Biochemist: The target is the homeodomain-like domain-containing protein from Insolitispirillum peregrinum.

Its sequence is: MISPSLPALLAELADAIGLPAALAIAHNRGGQMVYIPQPDHLPDSHWLVETVGMDAARTVAAHLGGGCHLIPLGPTGTRATIKTAITDSLQRGLSITQIVAETGVSRRTVERHRATLRQK

The starting minibinder is: MTIEEAFEKAWDELVEAMKQKNPSKRRLKKLIKEFMEIFEKHKKNKGYIEMFKDSEEDVKYMMIDLGLI

Backbone model:
């Protein structure tokens, strides 16, 4: 098996809870700044628990110490945020109108994200 | 300032404060209140709610961890 190069945080999570679970976290929230509750405050309904199960979620929360953390993009990329969804739709060639219909954000928001991408 | 920019600014300020080594609980409460006021003001706009729903849930758990709720 060829192991892809992982961002440092995903590598830490993979060591702690296994690669499939770490990749699931990146798929769910990649590119997002999230707040991780303290381990004993994780409810069954939290996205982290729903993604990897309670035991793994508590392990992640304990490893991180809770708090705010940026979840890296995984090796396959993610559509975890509206910003990511807009970028992907623009790359697919969707019109601004189609993107508004899919995401529910305003044309102005889509146009601003497009302008940001063009400046690169 | 756009609504998106206001959310991002409020979120970024709260995140910065939460990452400080000795964050003031009073300052965190103020920043949480400011974020929640923007969210409540715009909660009927589905586009903005979907964009910031995850952040609103995160702020709920910040409040729990801080003992505010």
């Amino acid at each position: 098996m060829i192991s892809p190069s992982l961002p440092a945080l995903l590598a830490e999570l993979a060591d702690a809870i296994g690669l499939p679970a770490a990749l699931a976290i990146a798929h769910n929230r990649g590119g997002q700044m999230v707040y991780i509750p303290q381990p004993d405050h994780l409810p069954d309904s939290h996205w982290l628990v729903e993604t990897v199960g309670m035991d793994a979620a508590r392990t992640v929360a304990a490893h991180l110490g809770g708090g705010c953390h940026l979840i890296p993009l995984g090796p396959t990329g993610t559509r975890a945020t509206i910003k990511t969804a807009i970028t992907d739709s623009l790359q697919r060639g969707l019109s601004i109108t189609q993107i508004v219909a899919e995401t529910g954000v305003s044309r102005r928001t889509v146009e601003r994200h497009r302008a940001t991408l063009r400046q690169k | 300032m756009t609504i998106e920019e206001a959310f991002e600014k409020a979120w970024d300020e709260l995140v910065e404060a939460m990452k400080q080594k000795n964050p003031s609980k009073r300052r965190l409460k103020k920043l949480i209140k400011e974020f929640m006021e923007i969210f409540e003001k715009h909660k009927k706009n589905k586009g903005y709610i979907e964009m910031f729903k995850d952040s609103e849930e995160d702020v709920k758990y910040m409040m729990i961890d801080l003992g505010l709720i």

Structural biologist: Every structure and outcome here is a computed prediction, with nothing measured in a lab.

Biochemist: Is the binder mutant E8D+I64K predicted to outperform the starting design at binding?

Structural biologist: No, it is predicted to underperform badly. In the starting binder, I64 on helix 3 rests against the target's H41, while E8 on helix 1 has no stable target contact. The mutant cannot be placed on the target with confidence. Lysine may be a poor substitute for a branched hydrophobic group beside that ring, but either mutation could be responsible. The start remains our working design.

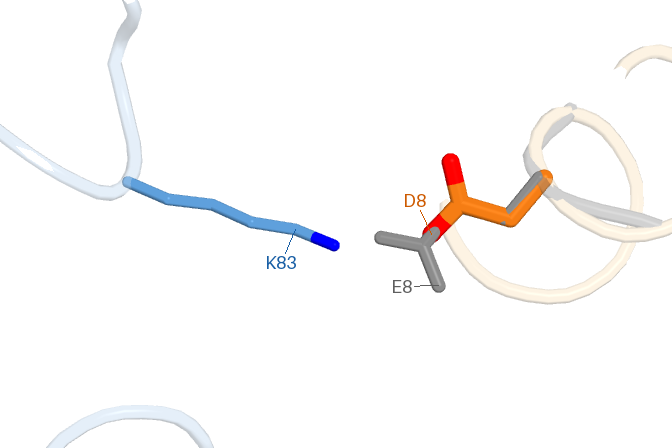
E8D near the target's K83, with the old side chain gray, the new one orange and target residues blue. The close-ups each come from a single predicted structure, whose polar contacts are dashed; the description keeps to bonds found in a majority of the models.

Biochemist: Does E8D+I32V represent an improvement in predicted binding?

Structural biologist: No, a large predicted regression, with no reliable binding pose. Neither E8 nor I32, on binder helix 2, steadily touches the target, so contacts don't explain it. E8D is common to both mutants so far, and aspartate favors helices less than glutamate does, which makes it a suspect, though an unproven one.

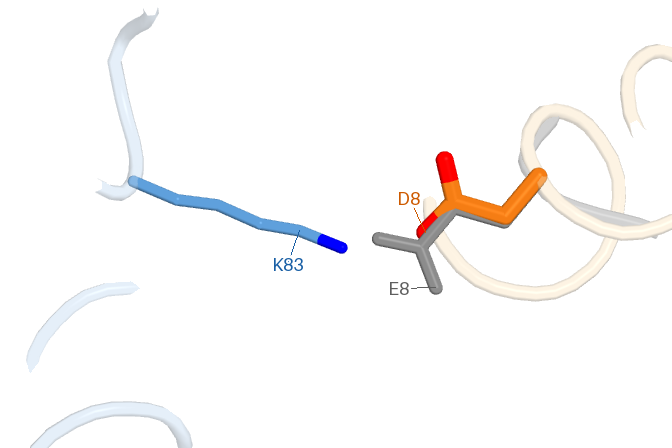
E8D, shown with the target's K83.

Biochemist: I need a binder at least as good as the working design. Is E5M+D65N expected to clear that bar?

Structural biologist: No, it is expected to fall far short. E5 on binder helix 1 has no regular target partner. D65 on helix 3, however, hydrogen bonds to the target's Y35, H41 and Q38 backbone, and lies against P37. The mutant's placement is uncertain. Asparagine keeps the size but loses the charge and swaps an acceptor oxygen for a donor group, which could upset that network.

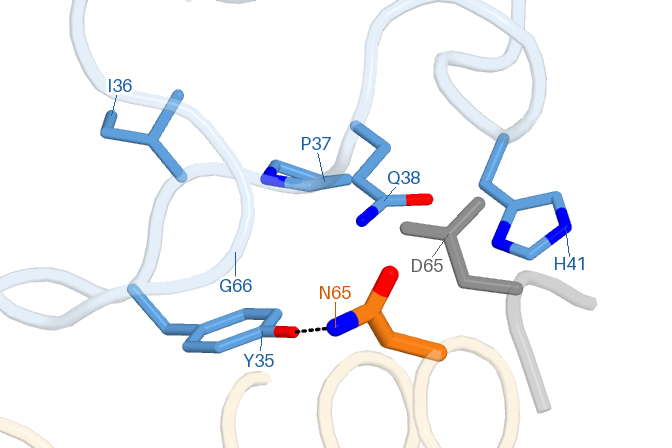
D65N among the target's Y35, I36, P37, Q38 and H41.

Biochemist: What happens to predicted affinity when D58L+I64N is introduced?

Structural biologist: Predicted affinity falls sharply, and no dependable pose emerges. D58, on binder helix 3, sits against the target's V34 and Y35 and hydrogen bonds to the Y35 backbone. Leucine's side chain cannot make that bond, and asparagine at 64 offers the target's H41 less nonpolar surface. Both losses may contribute.

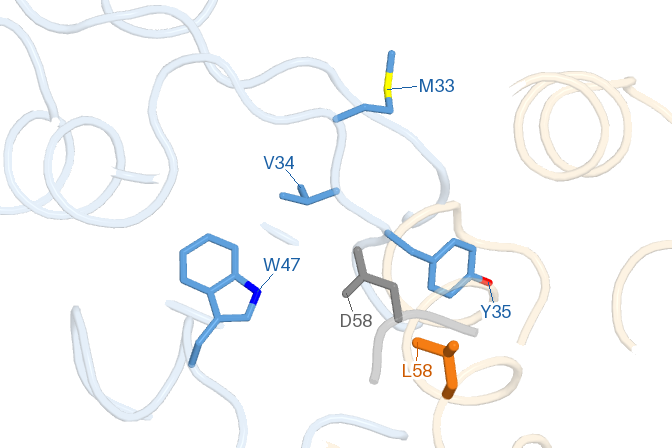
D58L beside the target's M33, V34, Y35 and W47.

Biochemist: Is E4I+D65V a predicted upgrade for binding?

Structural biologist: No, a steep predicted downgrade, without a convincing pose. E4, early in binder helix 1, makes no lasting target contact. Valine at 65 cannot reproduce aspartate's hydrogen bonds to the target's Y35, H41 and Q38, so I infer that it is the likelier cause.

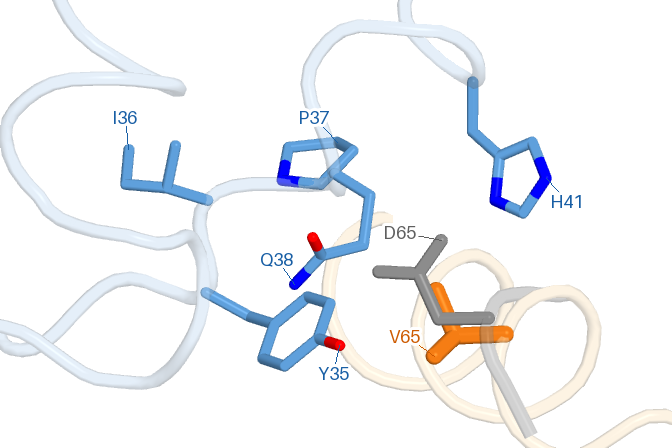
D65V with the target's Y35, I36, P37, Q38 and H41.

Biochemist: Is E5W+Y61F modelled to bind more tightly than the working design?

Structural biologist: Yes, it is modelled to bind more tightly. On binder helix 3, F61 keeps all of tyrosine's packing partners, the target's Y35, P37, P43 and H46, suggesting that this ring-lined patch has no need of the hydroxyl. W5 grazes the target's R114, where E5 had no steady contact. The pose also shifts, and I can't divide the credit between the mutations. Both go into the working design.

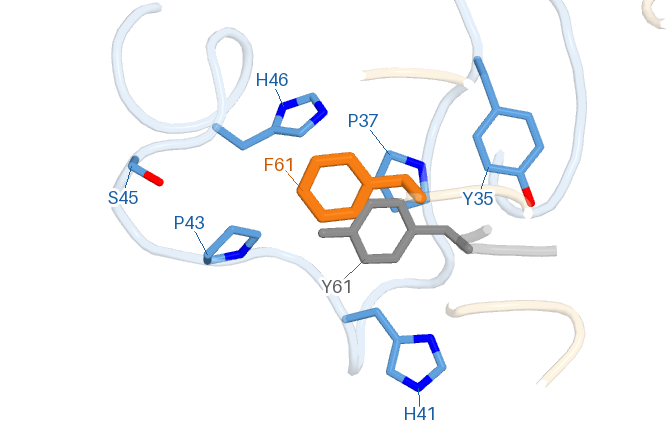
Y61F among the target's Y35, P37, P43 and H46.

Biochemist: Is E8R+D58G predicted to outperform this new working design?

Structural biologist: No, its predicted binding is far poorer, and its pose is unresolved. In the working design, the binder's E8 now forms a salt bridge with the target's R107, which an arginine would probably repel. Glycine at 58 removes the side chain that bonds to the target's Y35 backbone, and may also loosen helix 3.

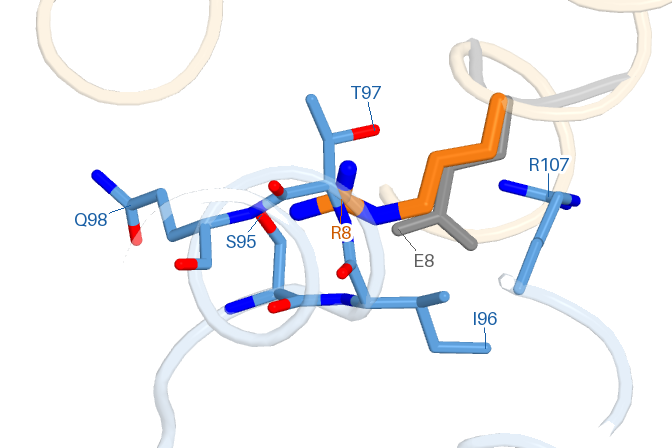
E8R near the target's S95, I96, T97, Q98 and R107.

Biochemist: Does D12Q+I64S improve computed binding?

Structural biologist: No, computed binding regresses heavily, leaving no trustworthy pose. D12 on binder helix 1 has no consistent target contact, whereas I64 leans on the target's H41. Small, polar serine may cover that ring poorly. That would fit the lysine and asparagine results at 64, although each comes with a second mutation.

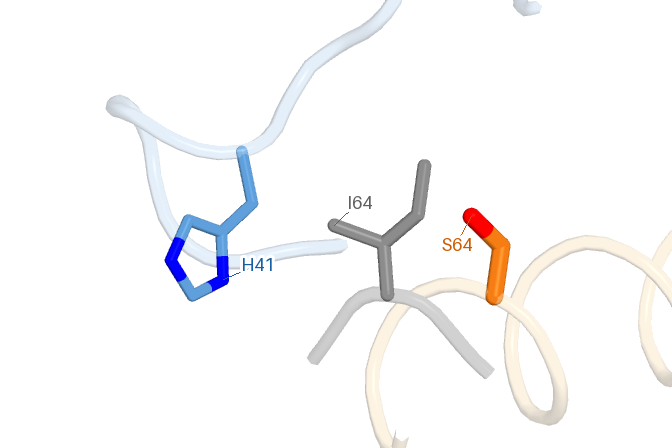
I64S next to the target's H41.

Biochemist: Is V15S+K19A expected to bind at least as well as the working design?

Structural biologist: Yes, and it is expected to surpass it. Both positions lie on binder helix 1. S15 touches the target's M33 and C68, as valine does, while A19 meets C68 in place of lysine's contact with M33. The binder repositions, and its M18 gains a backbone-to-backbone hydrogen bond with C68. Smaller side chains plausibly let the helix settle closer to that target strand, though neither mutation is seen alone. Both are carried forward.

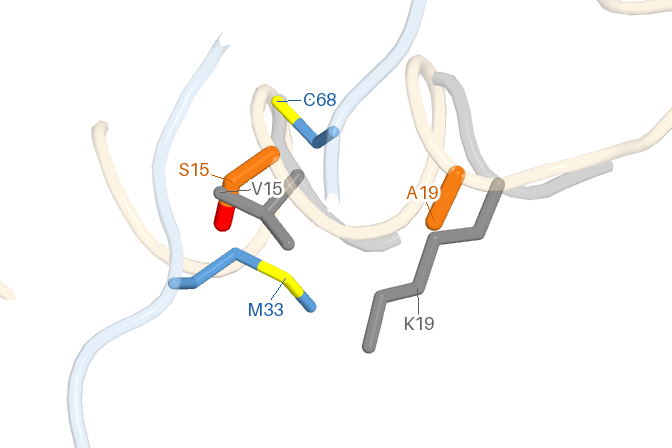
V15S+K19A with the target's M33 and C68.

Biochemist: What does A19L+M62L do to predicted affinity?

Structural biologist: Predicted affinity drops a long way, and the binder has no clear placement. A19 sits against the target's C68, where leucine might crowd the approach. M62 on binder helix 3 lies against the target's Y35, and branched leucine may follow that ring less easily than flexible methionine.

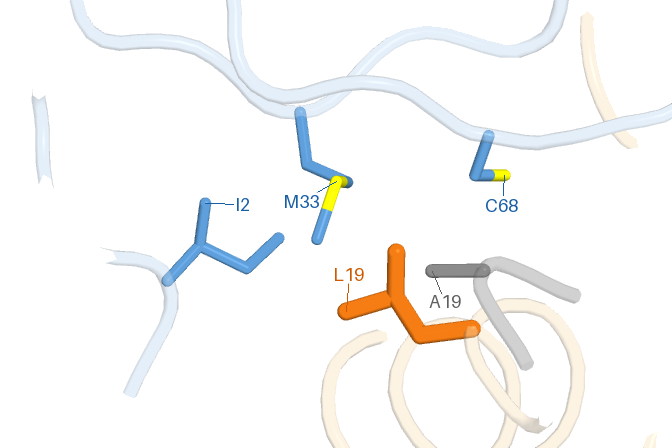
A19L near the target's I2, M33 and C68.

Biochemist: Is I64V+D65Q an upgrade in modelled binding?

Structural biologist: No, it is modelled as a major downgrade, with no credible pose. Valine trims the side chain resting on the target's H41. Glutamine at 65 can still hydrogen bond, but it is neutral and longer than aspartate, so it may not fit the arrangement of the target's Y35, H41 and Q38.

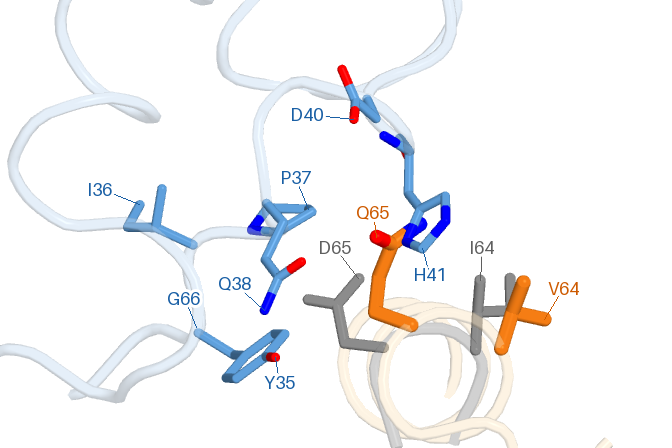
I64V+D65Q beside the target's Y35, P37, Q38 and H41.

Biochemist: Is W11T+M18W predicted to bind more tightly than the working design?

Structural biologist: No, the prediction is much weaker binding. On binder helix 1, T11 loses the faint contact W11 has with the target's M33. W18 still meets the target's Y35 and C68 and adds G66, but the backbone hydrogen bond to C68 disappears. In the altered pose, the binder's A19 also leaves C68, while D58 gains contact with the target's V34. The bulky indole may prop helix 1 away from the strand, though losing W11 could matter too.

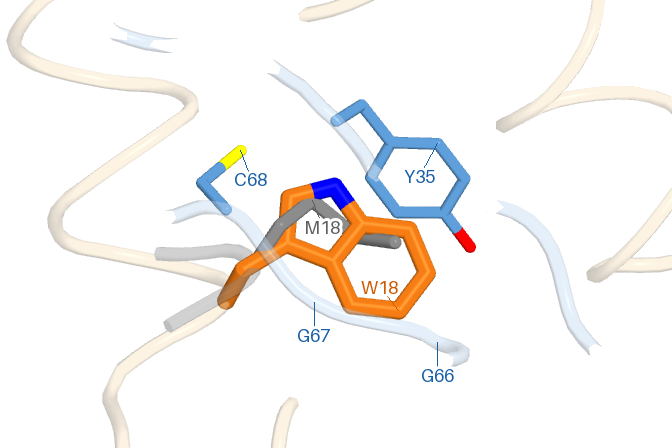
M18W with the target's Y35, G66, G67 and C68.

Biochemist: Does D58Q+F61L outperform the working design in predicted binding?

Structural biologist: No, they are predicted to perform alike. Q58 preserves both the packing against the target's Y35 and the hydrogen bond to its backbone. L61 retains the target's Y35, P37 and P43, losing H46. At least in this pairing, neither the charge at 58 nor the aromatic ring at 61 seems essential. The working design keeps D58 and F61.

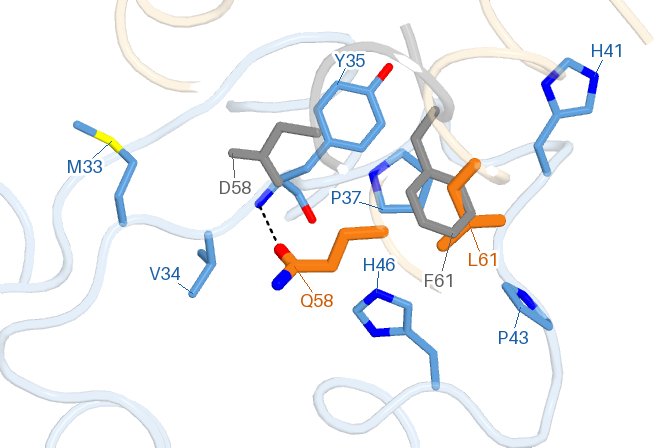
D58Q+F61L among the target's V34, Y35, P37, P43 and H46.

Biochemist: Does E57K+D58Q represent a computed improvement in binding?

Structural biologist: No, a large computed regression. Q58 again holds the target's Y35 backbone, but the pose moves. K57 on binder helix 3 just brushes the target's S45, whereas E57 has no steady partner. Since D58Q is tolerated alongside F61L, I suspect the charge reversal at 57, although the contacts don't show why it would cost so much.

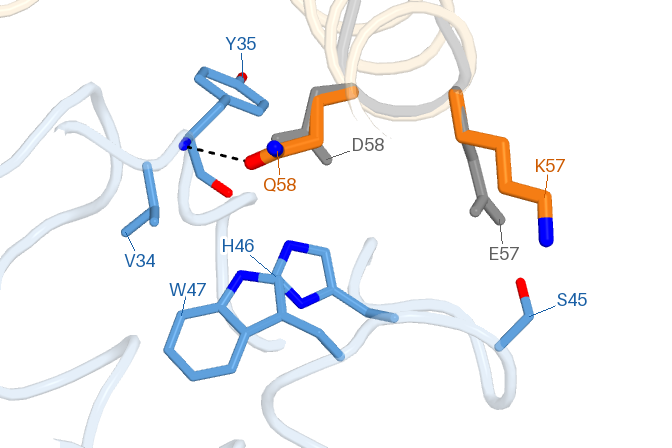
E57K+D58Q near the target's V34, Y35, S45, H46 and W47.

Biochemist: With the working design as the bar, is A19R+D65H expected to clear it?

Structural biologist: No, expected binding falls far below it, and no pose is reliable. Arginine puts a long, charged chain where alanine fits against the target's C68. Histidine brings a bulky, mostly neutral ring to where aspartate bonds with the target's Y35, H41 and Q38. Either could be disruptive.

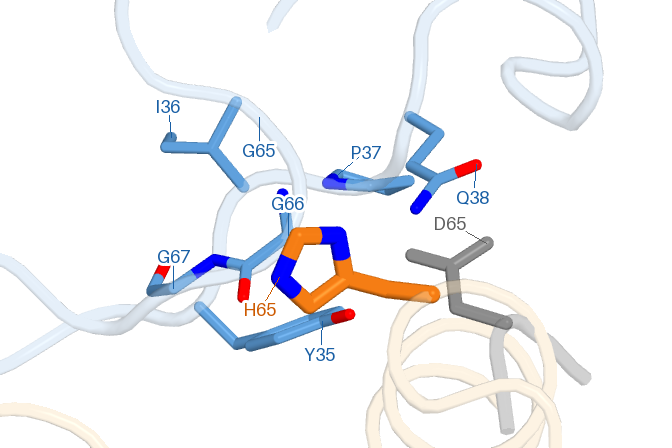
D65H with the target's Y35, I36, P37, Q38 and G66.

Biochemist: What happens to modelled affinity with S15P+M62A?

Structural biologist: Modelled affinity falls steeply, and the mutant's position on the target is uncertain. S15 touches the target's M33 and C68, and proline, lacking a backbone NH, probably distorts helix 1 there. Alanine at 62 removes most of the side chain that meets the target's Y35. Their effects can't be separated.

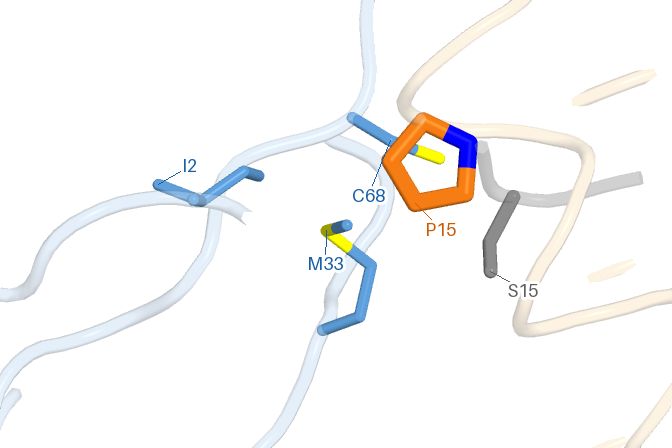
S15P near the target's I2, M33 and C68.

Biochemist: Which design comes out best overall?

Structural biologist: The one carrying E5W+V15S+K19A+Y61F. It is predicted to bind far better than the start, with a confidently modelled interface.

Its sequence is: MTIEWAFEKAWDELSEAMAQKNPSKRRLKKLIKEFMEIFEKHKKNKGYIEMFKDSEEDVKFMMIDLGLI

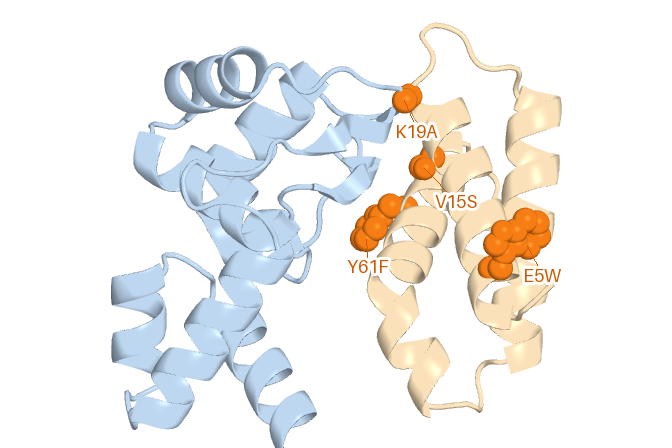
The whole final complex, with the target pale blue, the binder pale orange and side chains that differ from the start as orange spheres.

Biochemist: So what does this target want from a binder?

Structural biologist: The predictions favor two helices gathered around the target's Y35. On binder helix 3, they favor aspartate at 65 for the target's Y35, H41 and Q38, and a side chain at 58 that hydrogen bonds to the Y35 backbone. Position 61 suits a hydrophobic group against the target's P37 and P43. D58 with F61 serves about as well as Q58 with L61. The binder's M62 and I64 supply nonpolar packing against the target's Y35 and H41 respectively. Its D54 forms a salt bridge with the target's R29, though no mutant tests that.

On helix 1, they favor small residues at 15 and 19, with M18 lying against the target's Y35 and C68 and bonding to C68 through the backbone.

They argue against replacing D65 or M62, removing hydrogen bonding at 58, shortening I64 or making it polar, adding bulk at 18 or 19, and putting proline at 15. Changes to the binder's E8 and E57 also deserve caution. All these preferences come from paired mutations, so each is an inference about the individual position.